# A helical minibinder against a RelE/ParE family toxin

The starting design is a 93-residue minibinder that rests its third and fourth helices against a type II toxin-antitoxin system RelE/ParE family toxin from Duganella. However plausible they look, the structures and binding effects described here are computed, not measured.

Target sequence: MSRVKFDLESDGRFLTSVRDLGAGPEEHIISALEDMSNNLSWSQLICEYHWQEIPVVPTDSFPGANKYYSFILYFSPDEIYEIVALNYAPPDVVCVLARKTRLRT

Starting binder: SDEEDFEELFSEDYLRRFGRDSEVIRENIEHFVGFLRFKRRRGKSKEEIREDGREFMRVLLDFVEENFEDFNEENREDLEENLEEFLDRFLEQ

Backbone model:
């Protein structure tokens, strides 16, 4: 069974977005993704991290016709991050953006 | 299993009490479950998961009460009871 590999660099936007969240969030997000990489099955990502396709309108921030997905990292009720990703060929997940989120939808 | 407990405590029939908001409420309950699973996968203790899980419940219940016009204290207490039961079952694993 293949393990998920998180690619933090190939899209080019992810690390800047994480850094913009601050040093604390950056440490938490990067550490978690590195720990998860090669230790998480695809079904665990889908079932345990709220993996879903997101409706993204093509813009300068999301160019092209690629389908975008999100999954959630849940550090505390006040520290929840949505990770926007591309999934070209499982088990590789190309991380695009990180953003802080709340219980909304 | 977590899946069986979810279906028992948060069935489609149960969620119908929330009317048109049932899908959004289900999604937020799924986030609660995701939070518990994340903490467990990160190796947190059962006591830490219980404490953090209860804080997540409070945030979830406040959100639901603030955003759904017909949500009342009885519905809050009922949802809270089921969330607590799910947490207890989750931690027995």
């Amino acid at each position: 069974m293949s393990r998920v590999k998180f690619d933090l660099e190939s899209d080019g936007r992810f690390l800047t977005s994480v850094r913009d969240l601050g040093a604390g969030p950056e440490e938490h997000i990067i550490s978690a993704l590195e720990d998860m990489s090669n230790n998480l099955s695809w079904s665990q990502l889908i079932c345990e991290y709220h993996w879903q396709e997101i409706p993204v309108v093509p813009t300068d921030s999301f160019p092209g016709a690629n389908k975008y997905y999100s999954f959630i990292l849940y550090f505390s009720p006040d520290e929840i991050y949505e990770i926007v990703a591309l999934n070209y060929a499982p088990p590789d997940v190309v991380c695009v953006l990180a953003r802080k989120t709340r219980l909304r939808t | 299993s977590d899946e069986e407990d979810f279906e028992e405590l948060f069935s489609e029939d149960y969620l119908r009490r929330f009317g048109r908001d049932s899908e959004v409420i289900r999604e937020n309950i799924e986030h609660f479950v995701g939070f518990l699973r994340f903490k467990r996968r990160r190796g947190k203790s059962k006591e830490e998961i219980r404490e953090d899980g209860r804080e997540f419940m409070r945030v979830l219940l406040d959100f639901v009460e603030e955003n759904f016009e017909d949500f009342n204290e009885e519905n809050r207490e009922d949802l809270e009871e089921n969330l607590e039961e799910f947490l207890d079952r989750f931690l027995e694993q």

Helix 3 lays His31, Phe35 and Phe38 around the target's Tyr74, while Arg37 and Arg41 meet the target's Glu48. Helix 4 adds Phe56, Val59, Leu60 and Phe63, which between them cover the target's Pro77, Ile80, Leu103 and Arg104. Each mutant is made from the running best, initially this design, and compared with it.

## The aromatic face of helix 3 and its surroundings

Would Met57 to Ala hurt how this binder sticks to the target? No, it is predicted to have no real effect. Neither side chain at this helix 4 position keeps steady contact with the target, which may explain the indifference. The edit is not carried forward.

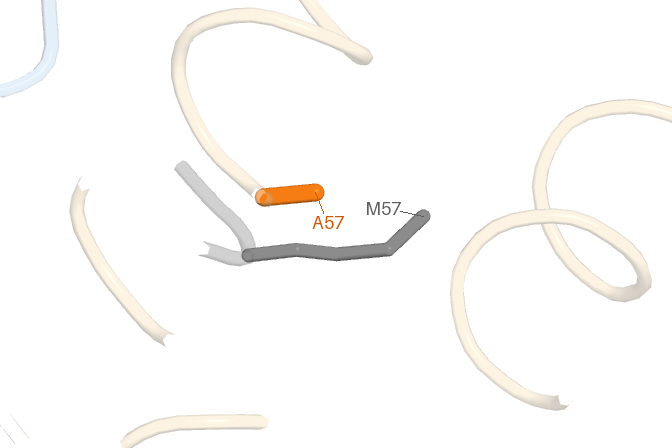
Met57 to Ala, with the old side chain gray and the new one orange; target residues, blue in close-ups, are too distant to appear here. Only one of the repeated predictions is pictured each time, with dashes for its possible hydrogen bonds; the description keeps to bonds found in a majority of the models.

Does Phe35 to Arg damage binding? It does; predicted binding suffers badly. The phenylalanine lies against the target's Tyr74 and Ser76, and with arginine the binder has no reliable placement. A flexible, charged chain is probably a poor substitute for a flat ring on this strand.

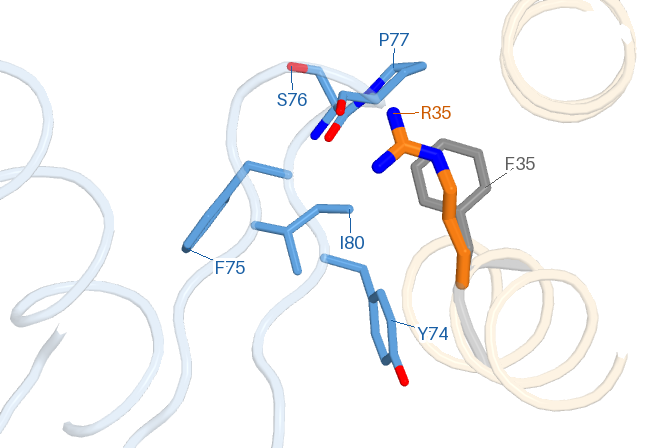
Phe35 to Arg, overlaid on the earlier pose beside the target's Tyr74, Phe75 and Ser76.

Will Phe38 to Arg with Val64 to Met let the binder engage more strongly? No, far less strongly, by prediction. Phe38 nestles among the target's Tyr49, Leu73, Tyr74 and Phe75, whereas Val64 on helix 4 makes no lasting contact. The mutant's pose is uncertain. Charge in a hydrophobic patch is the likely trouble, though this pair cannot separate the edits.

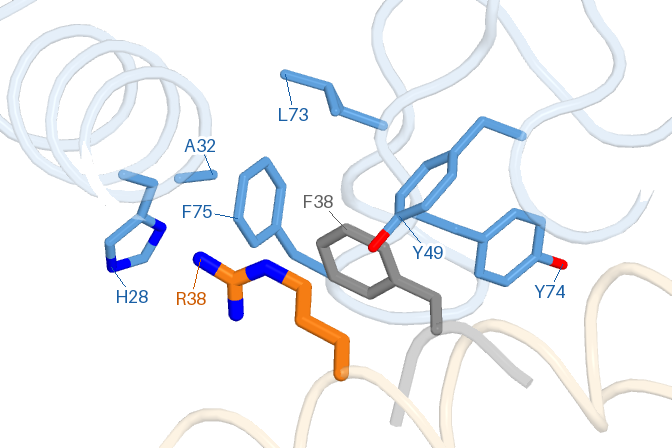
Phe38 to Arg among the target's Tyr49, Leu73, Tyr74 and Phe75.

## The arginines near the end of helix 3

Which way does affinity move with Arg41 to Ile and Leu60 to Ala? Downward, in the prediction. Isoleucine still touches the target's Leu40 and Tyr49 but loses the salt bridge to its Glu48, and alanine scarcely reaches the target's Leu103, where leucine rested. Other contacts shift: Arg37 gains a backbone hydrogen bond to the target's Tyr49, while Lys39 loses its bond to the backbone of the target's Phe75. Either edit could be responsible.

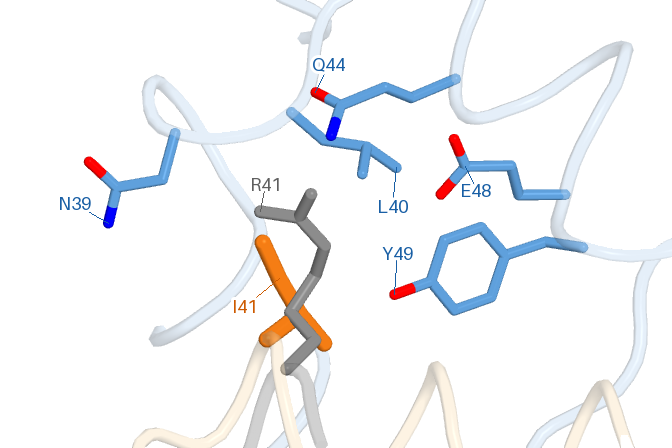
Arg41 to Ile beside the target's Leu40, Glu48 and Tyr49.

Would Arg42 to Lys weaken the binder's hold? Yes, it is predicted to hurt a great deal. Arginine leans on the target's Ala32, and the lysine mutant finds no convincing fit. Since the charge is unchanged, arginine's reach or its flat guanidinium group may be what matters.

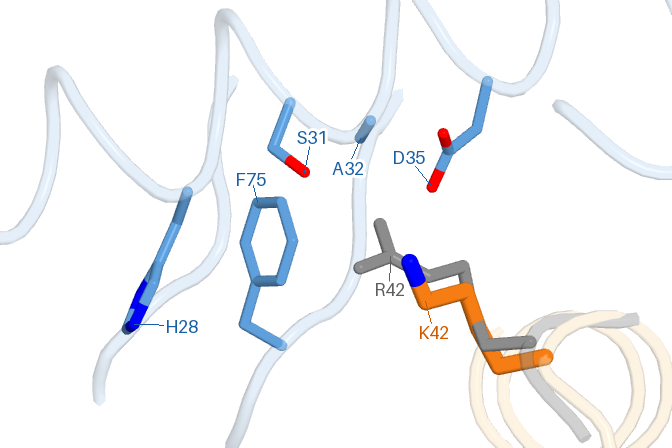
Arg42 to Lys near the target's Ser31, Ala32 and Asp35.

## Helix 4 and its neighbours

Do Tyr14 to Phe and Asn67 to Asp damage binding? They do; modelled binding suffers. Neither Tyr14 on helix 2 nor Asn67 on helix 4 steadily touches the target, yet the mutant cannot be placed with confidence. The contacts do not explain this result.

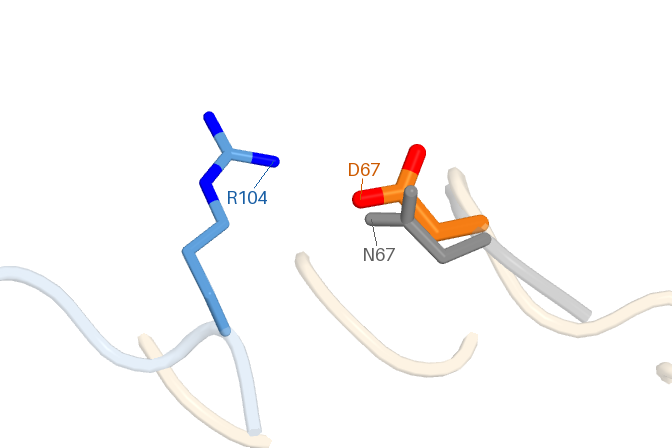
Asn67 to Asp, overlaid on the earlier pose near the target's Arg104.

Will Phe38 to Tyr with Phe56 to Trp tighten the grip? No, the expected grip is much weaker. Phe38 fills the patch beside the target's Leu73, and Phe56 covers the target's Pro77, Ile80 and Leu103. With both enlarged, no clear pose emerges. The added hydroxyl, the bulkier ring or both may fit poorly.

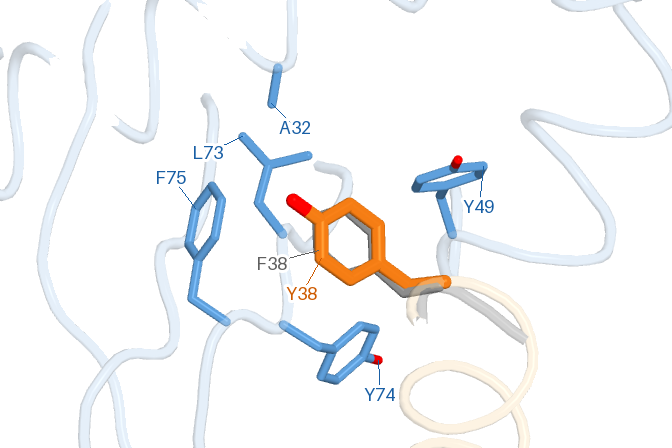
Phe38 to Tyr, overlaid on the earlier pose among the target's Tyr49, Leu73, Tyr74 and Phe75.

Where does affinity go with Phe63 to Met and Asn67 to His? Sharply upward, as computed. Phe63 touches the target's Leu103 and Arg104; methionine keeps the first and reaches the target's Thr105. His67 also meets that threonine, where asparagine had no steady partner, and the binder's Asn28 settles against the target's Arg104. The pair seems to fit this loop better, though neither edit can be credited alone. Both are carried into the new running best.

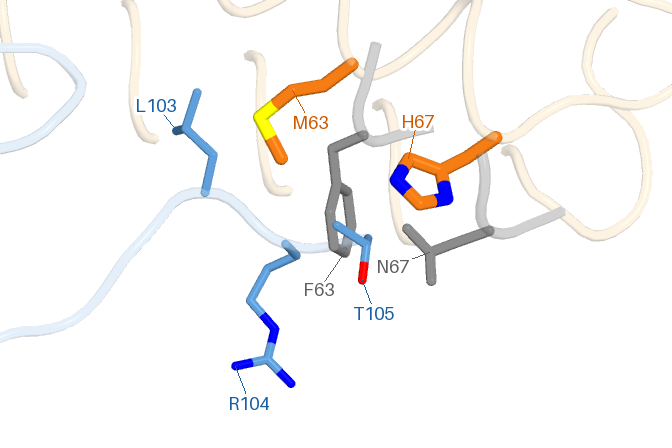
Phe63 to Met and Asn67 to His beside the target's Leu103, Arg104 and Thr105.

## Along the two contact helices

Would Phe38 to Arg hurt on its own? Yes, it is predicted to hurt severely. The ring leaves its largely aromatic surroundings on the target, and the binder's position becomes uncertain. This edit alone is enough, which supports the idea that the patch wants a nonpolar partner.

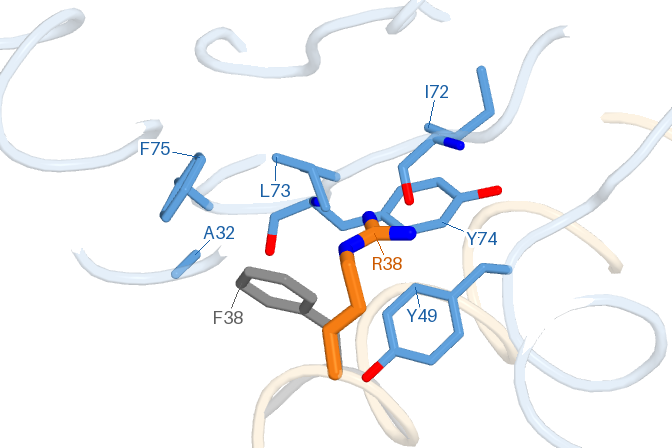
Phe38 to Arg, overlaid on the earlier pose near the target's Tyr49, Leu73, Tyr74 and Phe75.

Do Arg41 to Lys and Phe56 to Leu impair binding? They do; computed binding falls steeply. Arg41 bridges to the target's Glu48, and Phe56 sits against its Pro77, Ile80 and Leu103, but the mutant has no dependable pose. Keeping charge at one site and hydrophobicity at the other is apparently not enough, although the blame cannot be divided.

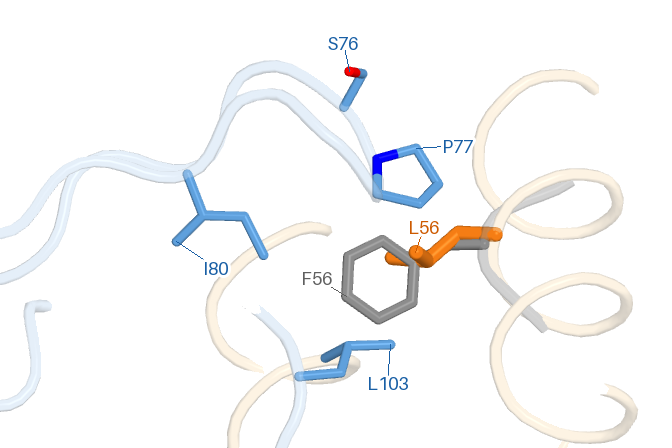
Phe56 to Leu, overlaid on the earlier pose by the target's Pro77, Ile80 and Leu103.

Will Asn28 to Glu with Arg37 to Tyr, both on helix 3, engage the target more strongly? No, much less strongly, the prediction says. Glutamate keeps asparagine's hydrogen bond to the backbone of the target's Arg104, but the binder's Val24 and Glu27 lose touch with that arginine. Tyrosine still lies against the target's Glu48, without Arg37's hydrogen bond to the backbone of the target's Cys47. Losing a positive charge beside a glutamate may add to the cost.

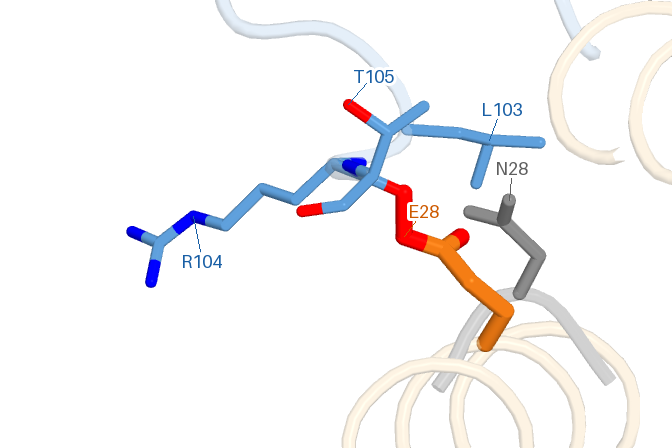
Asn28 to Glu beside the target's Leu103, Arg104 and Thr105.

In which direction does Gly34 to Ile move affinity? Far downward, as modelled. This helix 3 glycine only grazes the target's Tyr74, and with isoleucine no trustworthy arrangement appears. Having no side chain here probably lets the helix sit close to the target.

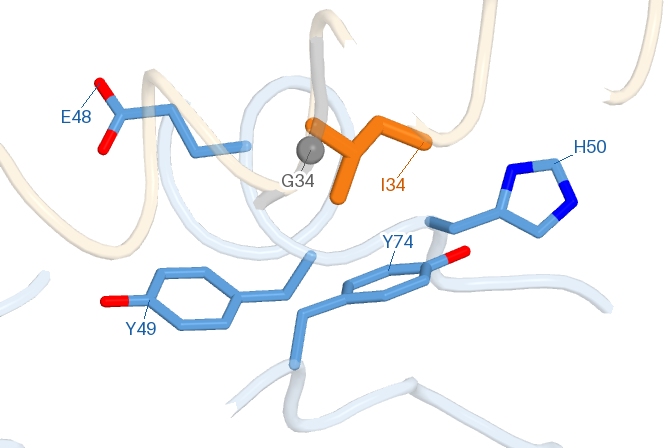
Gly34 to Ile near the target's Glu48, Tyr49, His50 and Tyr74.

Would Val64 to Ser hurt how the binder sticks? No, it is actually predicted to help. Neither residue makes steady contact with the target, but nearby Leu60 regains its contact with the target's Leu103. A smaller, polar side chain may let helix 4 settle differently, an indirect effect at most. Ser64 joins the running best.

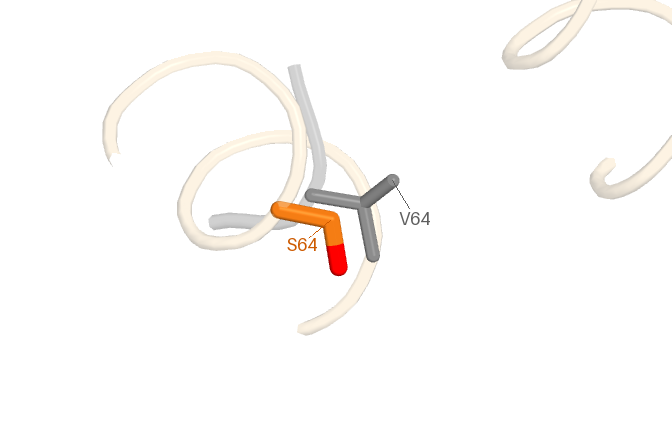
Val64 to Ser, with no target residue near enough to be drawn.

## Helix 3, from its centre to its flanks

Do Phe35 to Val and Phe38 to Tyr damage binding? They do; expected binding suffers greatly. The phenylalanines together cover the target's strand from Leu73 to Ser76, and without them the pose is unresolved. Valine offers less surface and tyrosine adds a polar group, so either could spoil the fit.

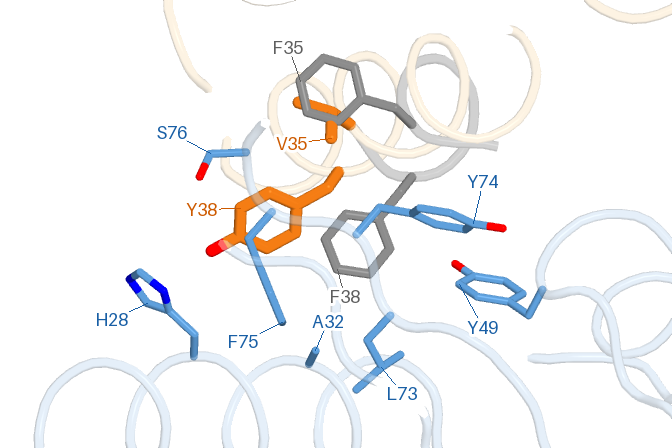
Phe35 to Val and Phe38 to Tyr along the target's Leu73, Tyr74, Phe75 and Ser76.

Will Arg42 to Tyr give a stronger hold? No, a far weaker one is predicted. In the running best, Arg42 touches the target's Ala32 and forms a salt bridge with its Asp35. Tyrosine keeps only the alanine contact, while His31 slips off the target's His50 and Leu60 off its Leu103. Taken with the lysine mutant, this suggests the site needs arginine's shape as well as its charge.

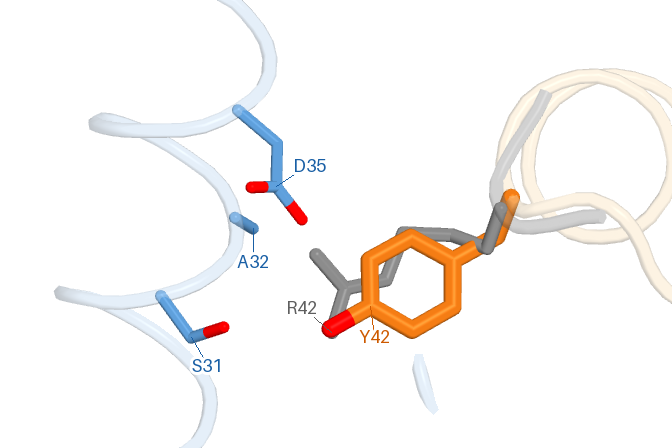
Arg42 to Tyr beside the target's Ser31, Ala32 and Asp35.

Which way does Asn28 to Trp shift affinity? Steeply downward, by prediction. Tryptophan preserves asparagine's contact with the target's Leu103 and its hydrogen bond to the backbone of the target's Arg104, and spreads further along that loop. However, Glu27 and Met63 no longer rest on the arginine, nor Leu60 on the leucine. The large ring seems to win contacts at its neighbours' expense.

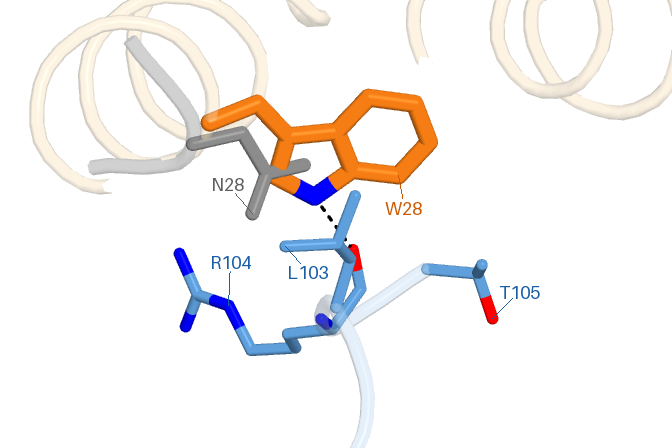
Asn28 to Trp beside the target's Leu103, Arg104 and Thr105.

Would Phe35 to Leu with Phe38 to Tyr hurt? Yes, the predicted harm is large. The original rings lie along the target's strand around Tyr74, whereas this mutant has no well-defined placement. Every mutant carrying Tyr38 fares badly, which casts suspicion on its hydroxyl, but none tests that edit alone.

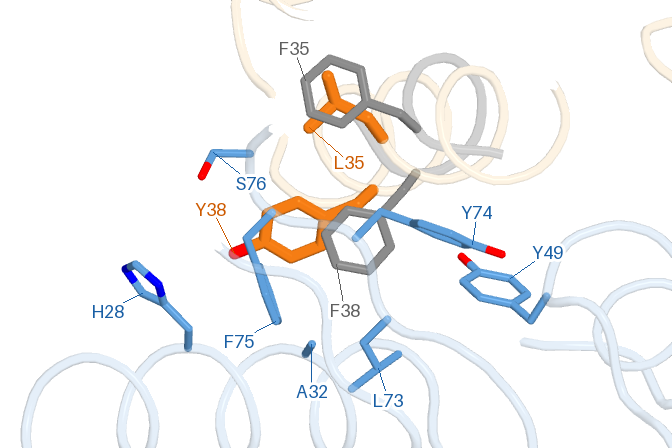
Phe35 to Leu and Phe38 to Tyr near the target's Tyr49, Tyr74, Phe75 and Ser76.

## The whole interface

The best design overall carries Phe63 to Met, Val64 to Ser and Asn67 to His. It is predicted to bind far better than the starting design, with a confidently modelled interface.

Final binder: SDEEDFEELFSEDYLRRFGRDSEVIRENIEHFVGFLRFKRRRGKSKEEIREDGREFMRVLLDMSEEHFEDFNEENREDLEENLEEFLDRFLEQ

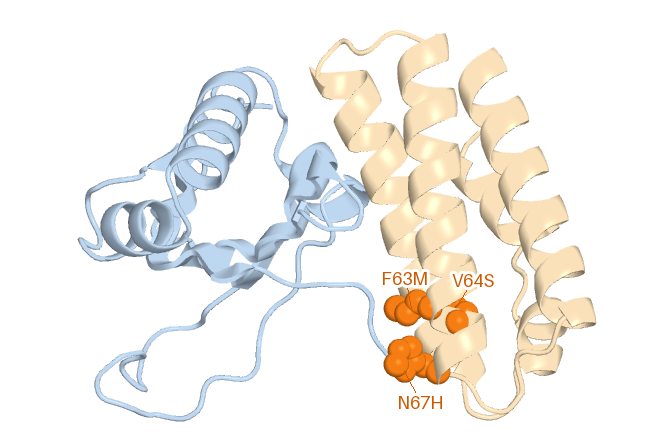
The final complex, with the target pale blue, the binder pale orange and the side chains that differ from the start as orange spheres.

The predictions favor an aromatic centre on helix 3: His31 hydrogen-bonded to the target's Tyr74, phenylalanines at 35 and 38, and glycine at 34. Beside it, they favor arginines at 41 and 42, paired with the target's Glu48 and Asp35, though only position 42 is tested alone. On helix 4, hydrophobic Phe56, Val59 and Leu60 cover the target's Pro77, Ile80 and Leu103.

The target's loop from Leu103 to Thr105 is best served by flexible Met63 together with His67, helped by a small serine at 64 just off the interface. From helix 3, Glu27 forms a salt bridge with the target's Arg104 while compact Asn28 bonds to its backbone. The predictions argue against arginine in place of the central rings, against bulk at 28 or 34, and against assuming that a swap as mild as lysine for Arg42 is safe.